Today's problem is a patch of protein surface that is greasy but not uniformly so. The target is a bacterial C-methyltransferase domain-containing protein. The site offers helix faces lined with small and medium hydrophobic side chains, a positively charged arginine, and a loop with a proline, a glutamine and exposed backbone. A binder has to cover the greasy part without leaving polar groups unsatisfied.

Everything I describe, structures and outcomes alike, comes from a structural model: these are plausible predictions, and nobody has measured them.

Here is the target: MTPKGVTEKSRLTYEYIQYSYNFYKNARQKLRDLYSDLERKGVKRIVFYGASDLAEIAYLSLQETNLELVAVVDDEKMGKKFMRFAVAGPAILGSVAHDVILITSINSTQIILRNIAAMGISPQDVVQIG

The binder is an antibody Fv, numbered sequentially along each chain, and this is its starting sequence: VH: EVQLVESGGDLVKPGGSLKLSCAASRFTDEYDVMSWVRQTPDKRLEWVATINHDGKFIYYPDSVKGRFTISRDNAKNTLYLQMSSLRSEDTAMYYCARLEDYYIEYWGQGTSVTVSS VL: DVVMTQTPLSLPVSLGDQASISCRSSQSLVLFNGENELHWYLQKPGQSPKVLMYKASNRASGVSDRFSGSGSGTDFTLKISRVEAEDLGVYFCSQGWSAPLTFGAGTKLELK

This is the structural model for those sequences.
Amino acid sequence: MTPKGVTEKSRLTYEYIQYSYNFYKNARQKLRDLYSDLERKGVKRIVFYGASDLAEIAYLSLQETNLELVAVVDDEKMGKKFMRFAVAGPAILGSVAHDVILITSINSTQIILRNIAAMGISPQDVVQIG
Amino acid sequence: EVQLVESGGDLVKPGGSLKLSCAASRFTDEYDVMSWVRQTPDKRLEWVATINHDGKFIYYPDSVKGRFTISRDNAKNTLYLQMSSLRSEDTAMYYCARLEDYYIEYWGQGTSVTVSS
Amino acid sequence: DVVMTQTPLSLPVSLGDQASISCRSSQSLVLFNGENELHWYLQKPGQSPKVLMYKASNRASGVSDRFSGSGSGTDFTLKISRVEAEDLGVYFCSQGWSAPLTFGAGTKLELK
């Protein structure tokens, strides 16, 4: 392998890491701002809808706050583990006490919003990142 | 463009039953939320029922809960409303509707239901 | 249930007039993101309703820019800059903030 080939491979790897880090930093800042707004509005208990990598970032940022995660729900991952939670089906939104539902899915947001609407849940109770 | 055509409206006596159908030109791909909305003779609109794409999530307002059942057959692109224990206040034009989030994006043509002695 | 109150119930106009229709909700319709769950429909004579505006100020596909919506919280307004014959009919506002979805009683836009 030539020195030029190794340098190009290292540069592409570095650029990917920088892109991923910037995405993470931006998501963390948006979540801090969001959680601050929710606390000011008297929110205390949150459900995550979507057991995803974005939900992991949201969980990490949540630890910096006085907000409580009370459940994680997902249409497809029921029974799987998310941090210390067993992922539940979305039907529990009718019985679990919560103040807001945070959409923590990257690819399924429209599907999730439509399911929430069909359940008759107020869109005031639903919060998106961004 | 989505077209919605309702059928099955009729004159029925109080306490009777009726099943409405709605033929969609297509259910849009995977995740359509469908509703029934009625317009009473005084022209007021009232939301009656909502069902998600696979039928797992259903909502009824208290005015019809326990008397009406929404269902769908996606293979036939058809939405249903089974009405029972009908009352004079259920007299209305019944519209099939496609809900986008929390507003009605498409309305059907309507089918007339009259509940009278 | 959220009560929606429209005024006026009847609005006689001449073609070319500006028209204004008011809708008031019994509670705020503002979401956390600042949007309002207030929507407008037009029912032309002999037809079913059609969506006109969504989330207070967004025009539905194919709706003329003569229509504009404004307001926030509990007070909302639909304006028509120049009324044309095709605009005649009954205008309904609705809220999507709380189930059940509820509608105003309608405002009939008609020729003098």

That start is our first current lead, and each candidate is a set of changes made to whichever lead stands at the time.

The first candidate is heavy Y31E + heavy Y102D. If it is introduced, the predicted verdict for binding is severe impairment, so the current lead stays. In the lead, Y31 in CDR-H1 packs on the target's I111, and its backbone hydrogen-bonds to R114. Y102 in CDR-H3 packs on the target's A117 and P123, and its side chain hydrogen-bonds to the backbone of I121. The model finds no reliable placement for the variant. One likely reason is that D102 puts a charge where an aromatic ring met greasy surface.

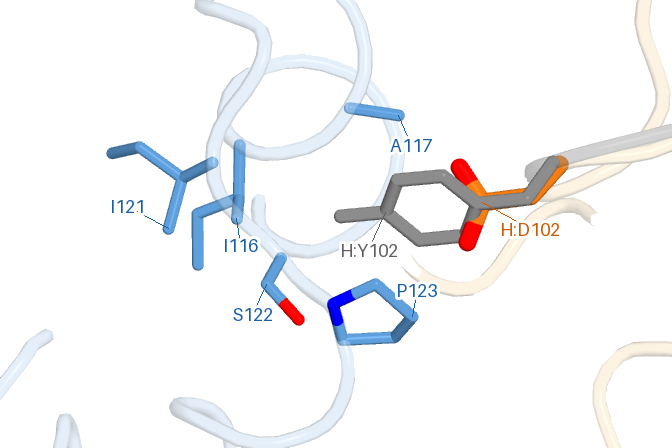
Heavy Y102D, with the old side chain in gray, the new one in orange and the target's I116, A117, I121, S122 and P123 in blue, laid onto the lead's pose. These views use one predicted model apiece and draw its polar contacts as dashes; the discussion ignores those that don't recur across predictions.

Next, heavy Y31Q + light G96F. With this pair, binding is predicted to weaken, and the lead is unchanged. Q31 still packs on the target's I111 and now on R114, but the backbone hydrogen bond to R114 is gone. In CDR-L3, G96 only grazes P123, and F96 adds little more than a graze of A117. The lost hydrogen bond may explain the drop, though the two changes aren't separated.

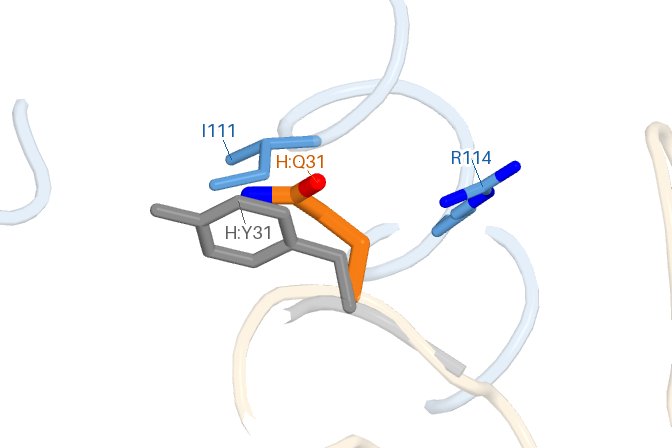
Heavy Y31Q beside the target's I111 and R114.

Now heavy Y31E + heavy I58W + light F32Y. Model output: essentially unaltered binding to the target, so the lead stays. E31 keeps Y31's contacts and adds a salt bridge to R114, as opposite charges should. W58 in CDR-H2 makes only slight contact with A118 and M119. In CDR-L1, F32 packs on the target's L38, K41, V100, Q124 and V127; Y32 keeps only K41 and Q124, gaining backbone hydrogen bonds to both. Heavy V33 also loses A118. Gains and losses plausibly cancel. And since Y31E is tolerated here, suspicion for the first candidate leans toward Y102D, without proof.

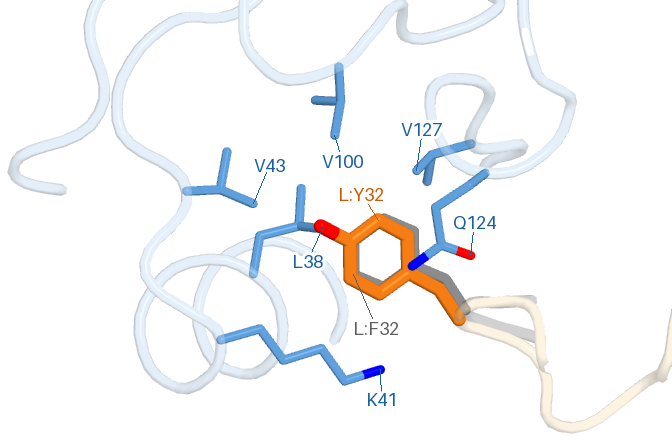
Light F32Y among the target's L38, K41, V43, V100, Q124 and V127.

The next candidate is light F32V + light G96N. Introduced into the current lead, it is predicted to produce a large loss in binding, and it is dropped. F32 is the broad hydrophobic contact we just met, while G96 barely reaches P123. The variant has no dependable pose. Valine is greasy but smaller and has no ring, so it probably covers less of that surface; N96 could contribute too.

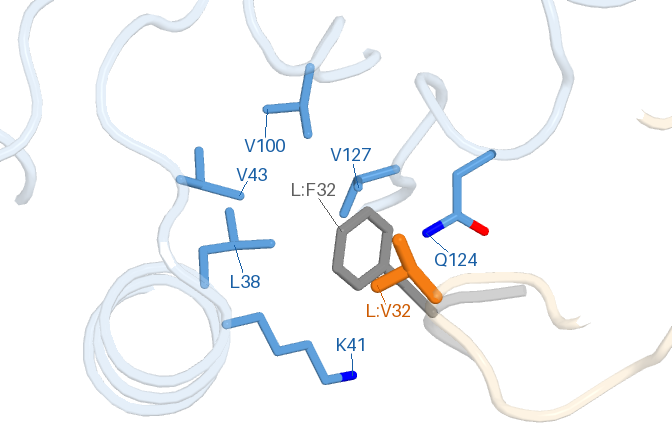
Light F32V among the target's L38, K41, V43, V100, Q124 and V127.

Then heavy Y102H + light F32P. This variant's grip on the target is predicted to be far looser than before, and the lead holds. Histidine is smaller and more polar than tyrosine at a spot facing A117 and P123, and proline replaces the phenylalanine ring with something much smaller. Either could hurt. Both change at once and no trustworthy pose emerges, so the blame can't be divided.

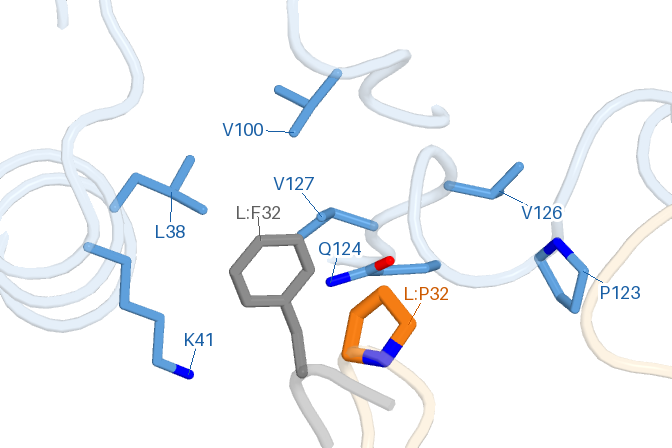
Light F32P near the target's L38, K41, V100, P123, Q124, V126 and V127, laid onto the lead's pose.

Next comes light W97F + light A99S, both in CDR-L3. If the pair is introduced, the expected verdict is improvement, and it becomes the current lead. F97 keeps what W97 had: a backbone hydrogen bond to the target's S122 and packing on Q124. S99 still packs on G120, and its side chain adds a hydrogen bond to G120's backbone. That new bond is a reasonable explanation, though the pair was only tried together.

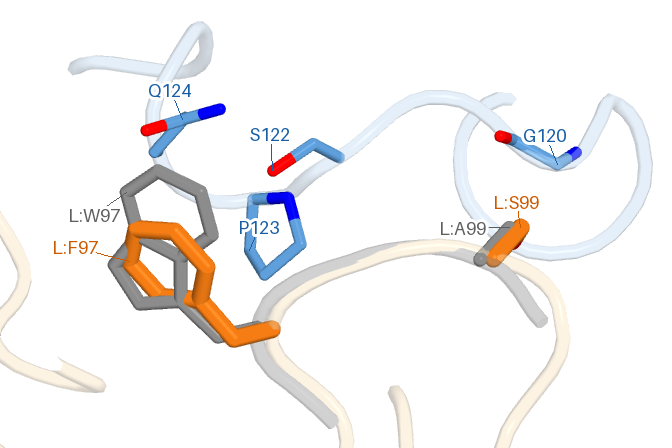
Light W97F and light A99S beside the target's G120, S122, P123 and Q124.

On that lead, consider heavy N52F + heavy Y102W + light F97M. With these three, binding is predicted to weaken drastically, and the lead stays. N52 in CDR-H2 hydrogen-bonds to the target's N115, which phenylalanine's side chain cannot do. W102 is aromatic but bulkier than tyrosine, and M97 is greasy without a ring. The model can't settle the complex, and it doesn't say which change matters most.

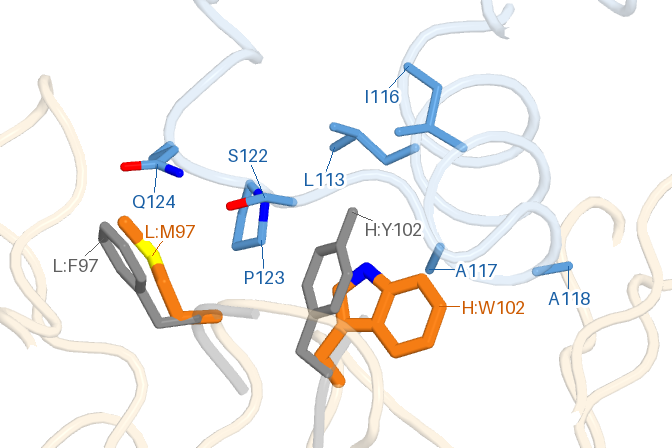
Heavy Y102W and light F97M near the target's L113, I116, A117, A118, S122, P123 and Q124, laid onto the lead's pose.

Now heavy Y31F + light F32S. Model output: impaired binding to the target, so no new lead. F31 keeps I111 and the backbone hydrogen bond to R114, and adds packing on R114. S32, by contrast, retains only a faint touch on K41. Heavy F57 also loses A118. The likely reason is that small, polar serine gives up the hydrophobic cover phenylalanine provided.

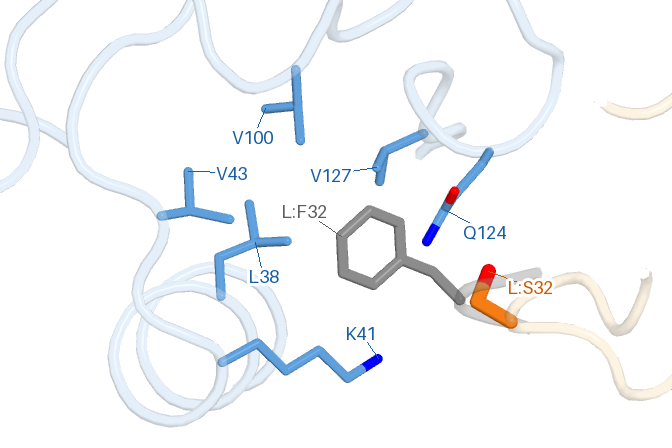
Light F32S among the target's L38, K41, V43, V100, Q124 and V127.

Next, heavy N52L + heavy R98E. Introduced into the current lead, the pair is predicted to produce a large loss in binding, and it goes no further. Leucine can't replace N52's hydrogen bond to N115, which may be part of it. R98 in CDR-H3 sits near the target's R114, like charge facing like, so a glutamate there might look attractive. The contacts don't explain why the pair fares so badly.

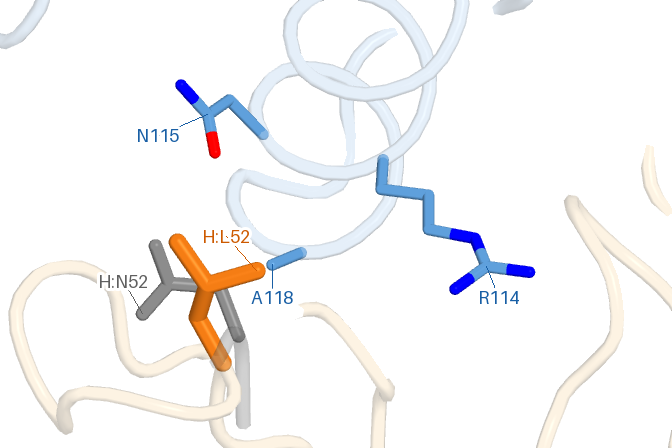
Heavy N52L beside the target's R114, N115 and A118.

Then light L31F + light L101Q. This variant's grip on the target is predicted to be far tighter than before, and it becomes the current lead. L31 in CDR-L1 packs on P123 and Q124; F31 packs on L113, P123 and V126. Position 101 has no steady contact before or after. The whole pose shifts: heavy D29 loses a salt bridge with R114, and heavy Y31 trades I111 and its backbone hydrogen bond for packing on R114. Heavy N52 gains M119, and heavy F57 gains A91. A larger aromatic surface in a greasy pocket fits the result, but L101Q came along too.

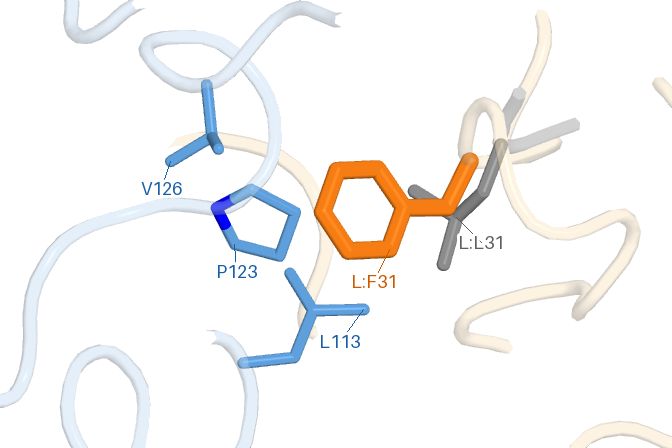
Light L31F at the target's L113, P123 and V126, with the old binder laid onto the new pose.

From this lead, try heavy F57L + light F97K. If they are introduced, the predicted verdict is severe impairment, and the lead remains. F57 in CDR-H2 now packs on the target's A91, L93, G94 and M119. F97 packs on P123 and Q124, with backbone hydrogen bonds to S122 and Q124. Leucine loses the ring, and lysine swaps a ring for a charge. Either is a plausible culprit, and the pose is unreliable.

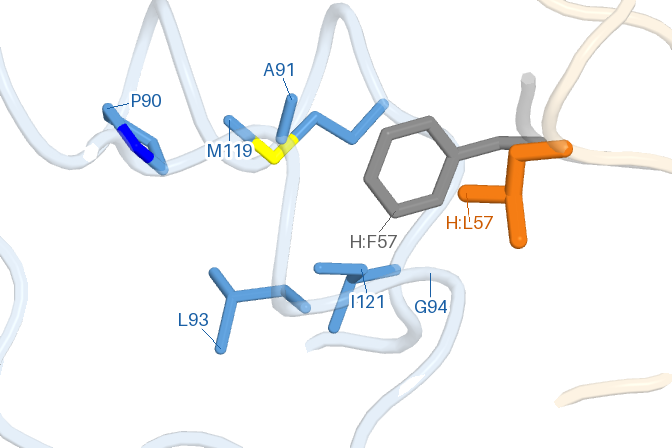
Heavy F57L near the target's P90, A91, L93, G94, M119 and I121, laid onto the lead's pose.

Next, heavy F57Q + heavy Y59D. With both, binding is expected to weaken sharply, and the lead stays. Y59 packs on G120, and its side chain hydrogen-bonds to M119's backbone. The changes put a polar group and a negative charge where two aromatic rings sit against mostly hydrophobic surface, which probably costs cover. Again no firm pose results, and the effects stay entangled.

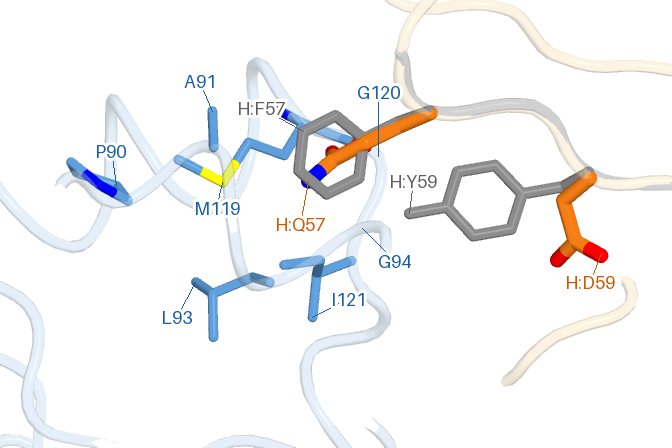
Heavy F57Q and heavy Y59D near the target's P90, A91, L93, G94, M119, G120 and I121, laid onto the lead's pose.

Now light Q27T + light F32L. Model output: impaired binding to the target, and the lead is kept. Since the pose shift, F32 packs on I103, L113, V126, V127 and Q128. L32 keeps all but I103. T27 loses a marginal touch on Q124, and light E37 loses P123. Leucine stays greasy but lacks the ring's breadth, a likely part of the loss.

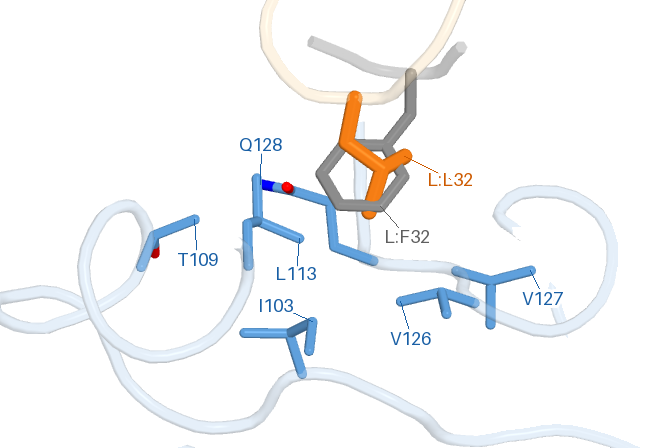
Light F32L among the target's I103, T109, L113, V126, V127 and Q128.

Then heavy Y31K + light V30L + light E37F. Introduced into the current lead, the set is predicted to produce a gain in binding, and it takes over as lead. K31 keeps A118 but drops R114, a positive charge like its own. L30, like V30, has no steady contact. F37 still packs on P123, now with an aromatic ring instead of a charged chain, which suits proline better. That may help, but nothing isolates it.

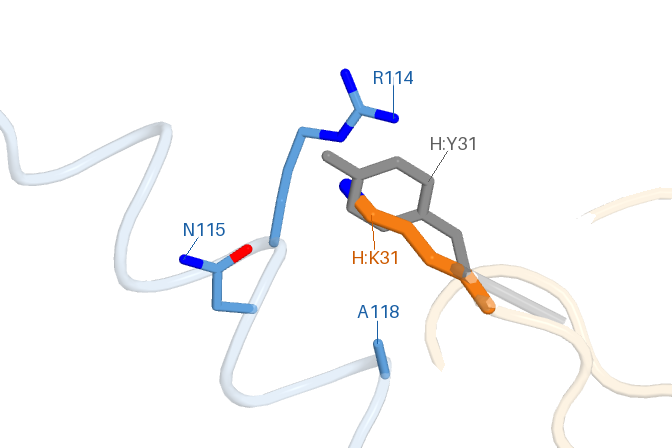
Heavy Y31K beside the target's R114, N115 and A118.

Next, light F31L + light S98D. This variant's grip is predicted to be looser than before, so the lead stands. L31 keeps L113 and P123 but loses V126. D98 still packs on Q124 but loses S98's hydrogen bond to it. Light Q27 gains a hydrogen bond to Q124 and light F32 regains I103, apparently without making up the difference. The smaller, ringless side chain at 31 is a reasonable suspect, alongside D98.

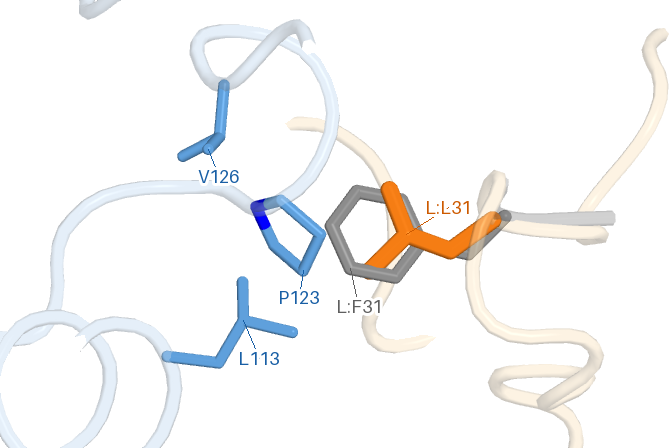
Light F31L at the target's L113, P123 and V126.

That makes the lead carrying heavy Y31K + light V30L + light E37F the best overall, on top of light W97F, A99S, L31F and L101Q. It is predicted to bind far better than the start: VH: EVQLVESGGDLVKPGGSLKLSCAASRFTDEKDVMSWVRQTPDKRLEWVATINHDGKFIYYPDSVKGRFTISRDNAKNTLYLQMSSLRSEDTAMYYCARLEDYYIEYWGQGTSVTVSS VL: DVVMTQTPLSLPVSLGDQASISCRSSQSLLFFNGENFLHWYLQKPGQSPKVLMYKASNRASGVSDRFSGSGSGTDFTLKISRVEAEDLGVYFCSQGFSSPQTFGAGTKLELK

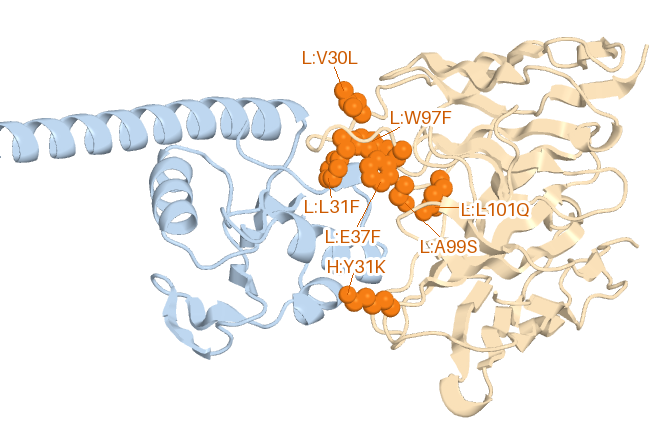
The whole final complex, target in pale blue and binder in pale orange, with side chains that differ from the start as orange spheres.

So what does this target want, as far as the predictions go? They favor aromatic cover from both chains. On the light chain, F31 and F32 sit over L113 and V126, F37 sits on P123, and F97 covers P123 and Q124. At 32, tyrosine holds level, while valine, proline, serine and leucine all appear in weaker candidates. At 97, phenylalanine does well, and methionine and lysine appear only in poor combinations. Beside it, S98 is worth keeping for its hydrogen bond to Q124.

On the heavy chain, the predictions favor keeping F57 against A91, L93 and M119, and tyrosines at 59 and 102, which pair a ring with a hydrogen bond to target backbone. Aspartate, histidine and even tryptophan at 102 all come with large losses, always alongside other changes. N52 also looks best left alone, since neither phenylalanine nor leucine fares well there. Position 31 is more forgiving: glutamate holds level and lysine sits in the best design, though glutamine and phenylalanine appear in weaker ones.

What to avoid, then, is shrinking the rings or putting charge and polarity in their place. Most of these changes traveled in company, so treat each lesson as a strong hint to test one change at a time.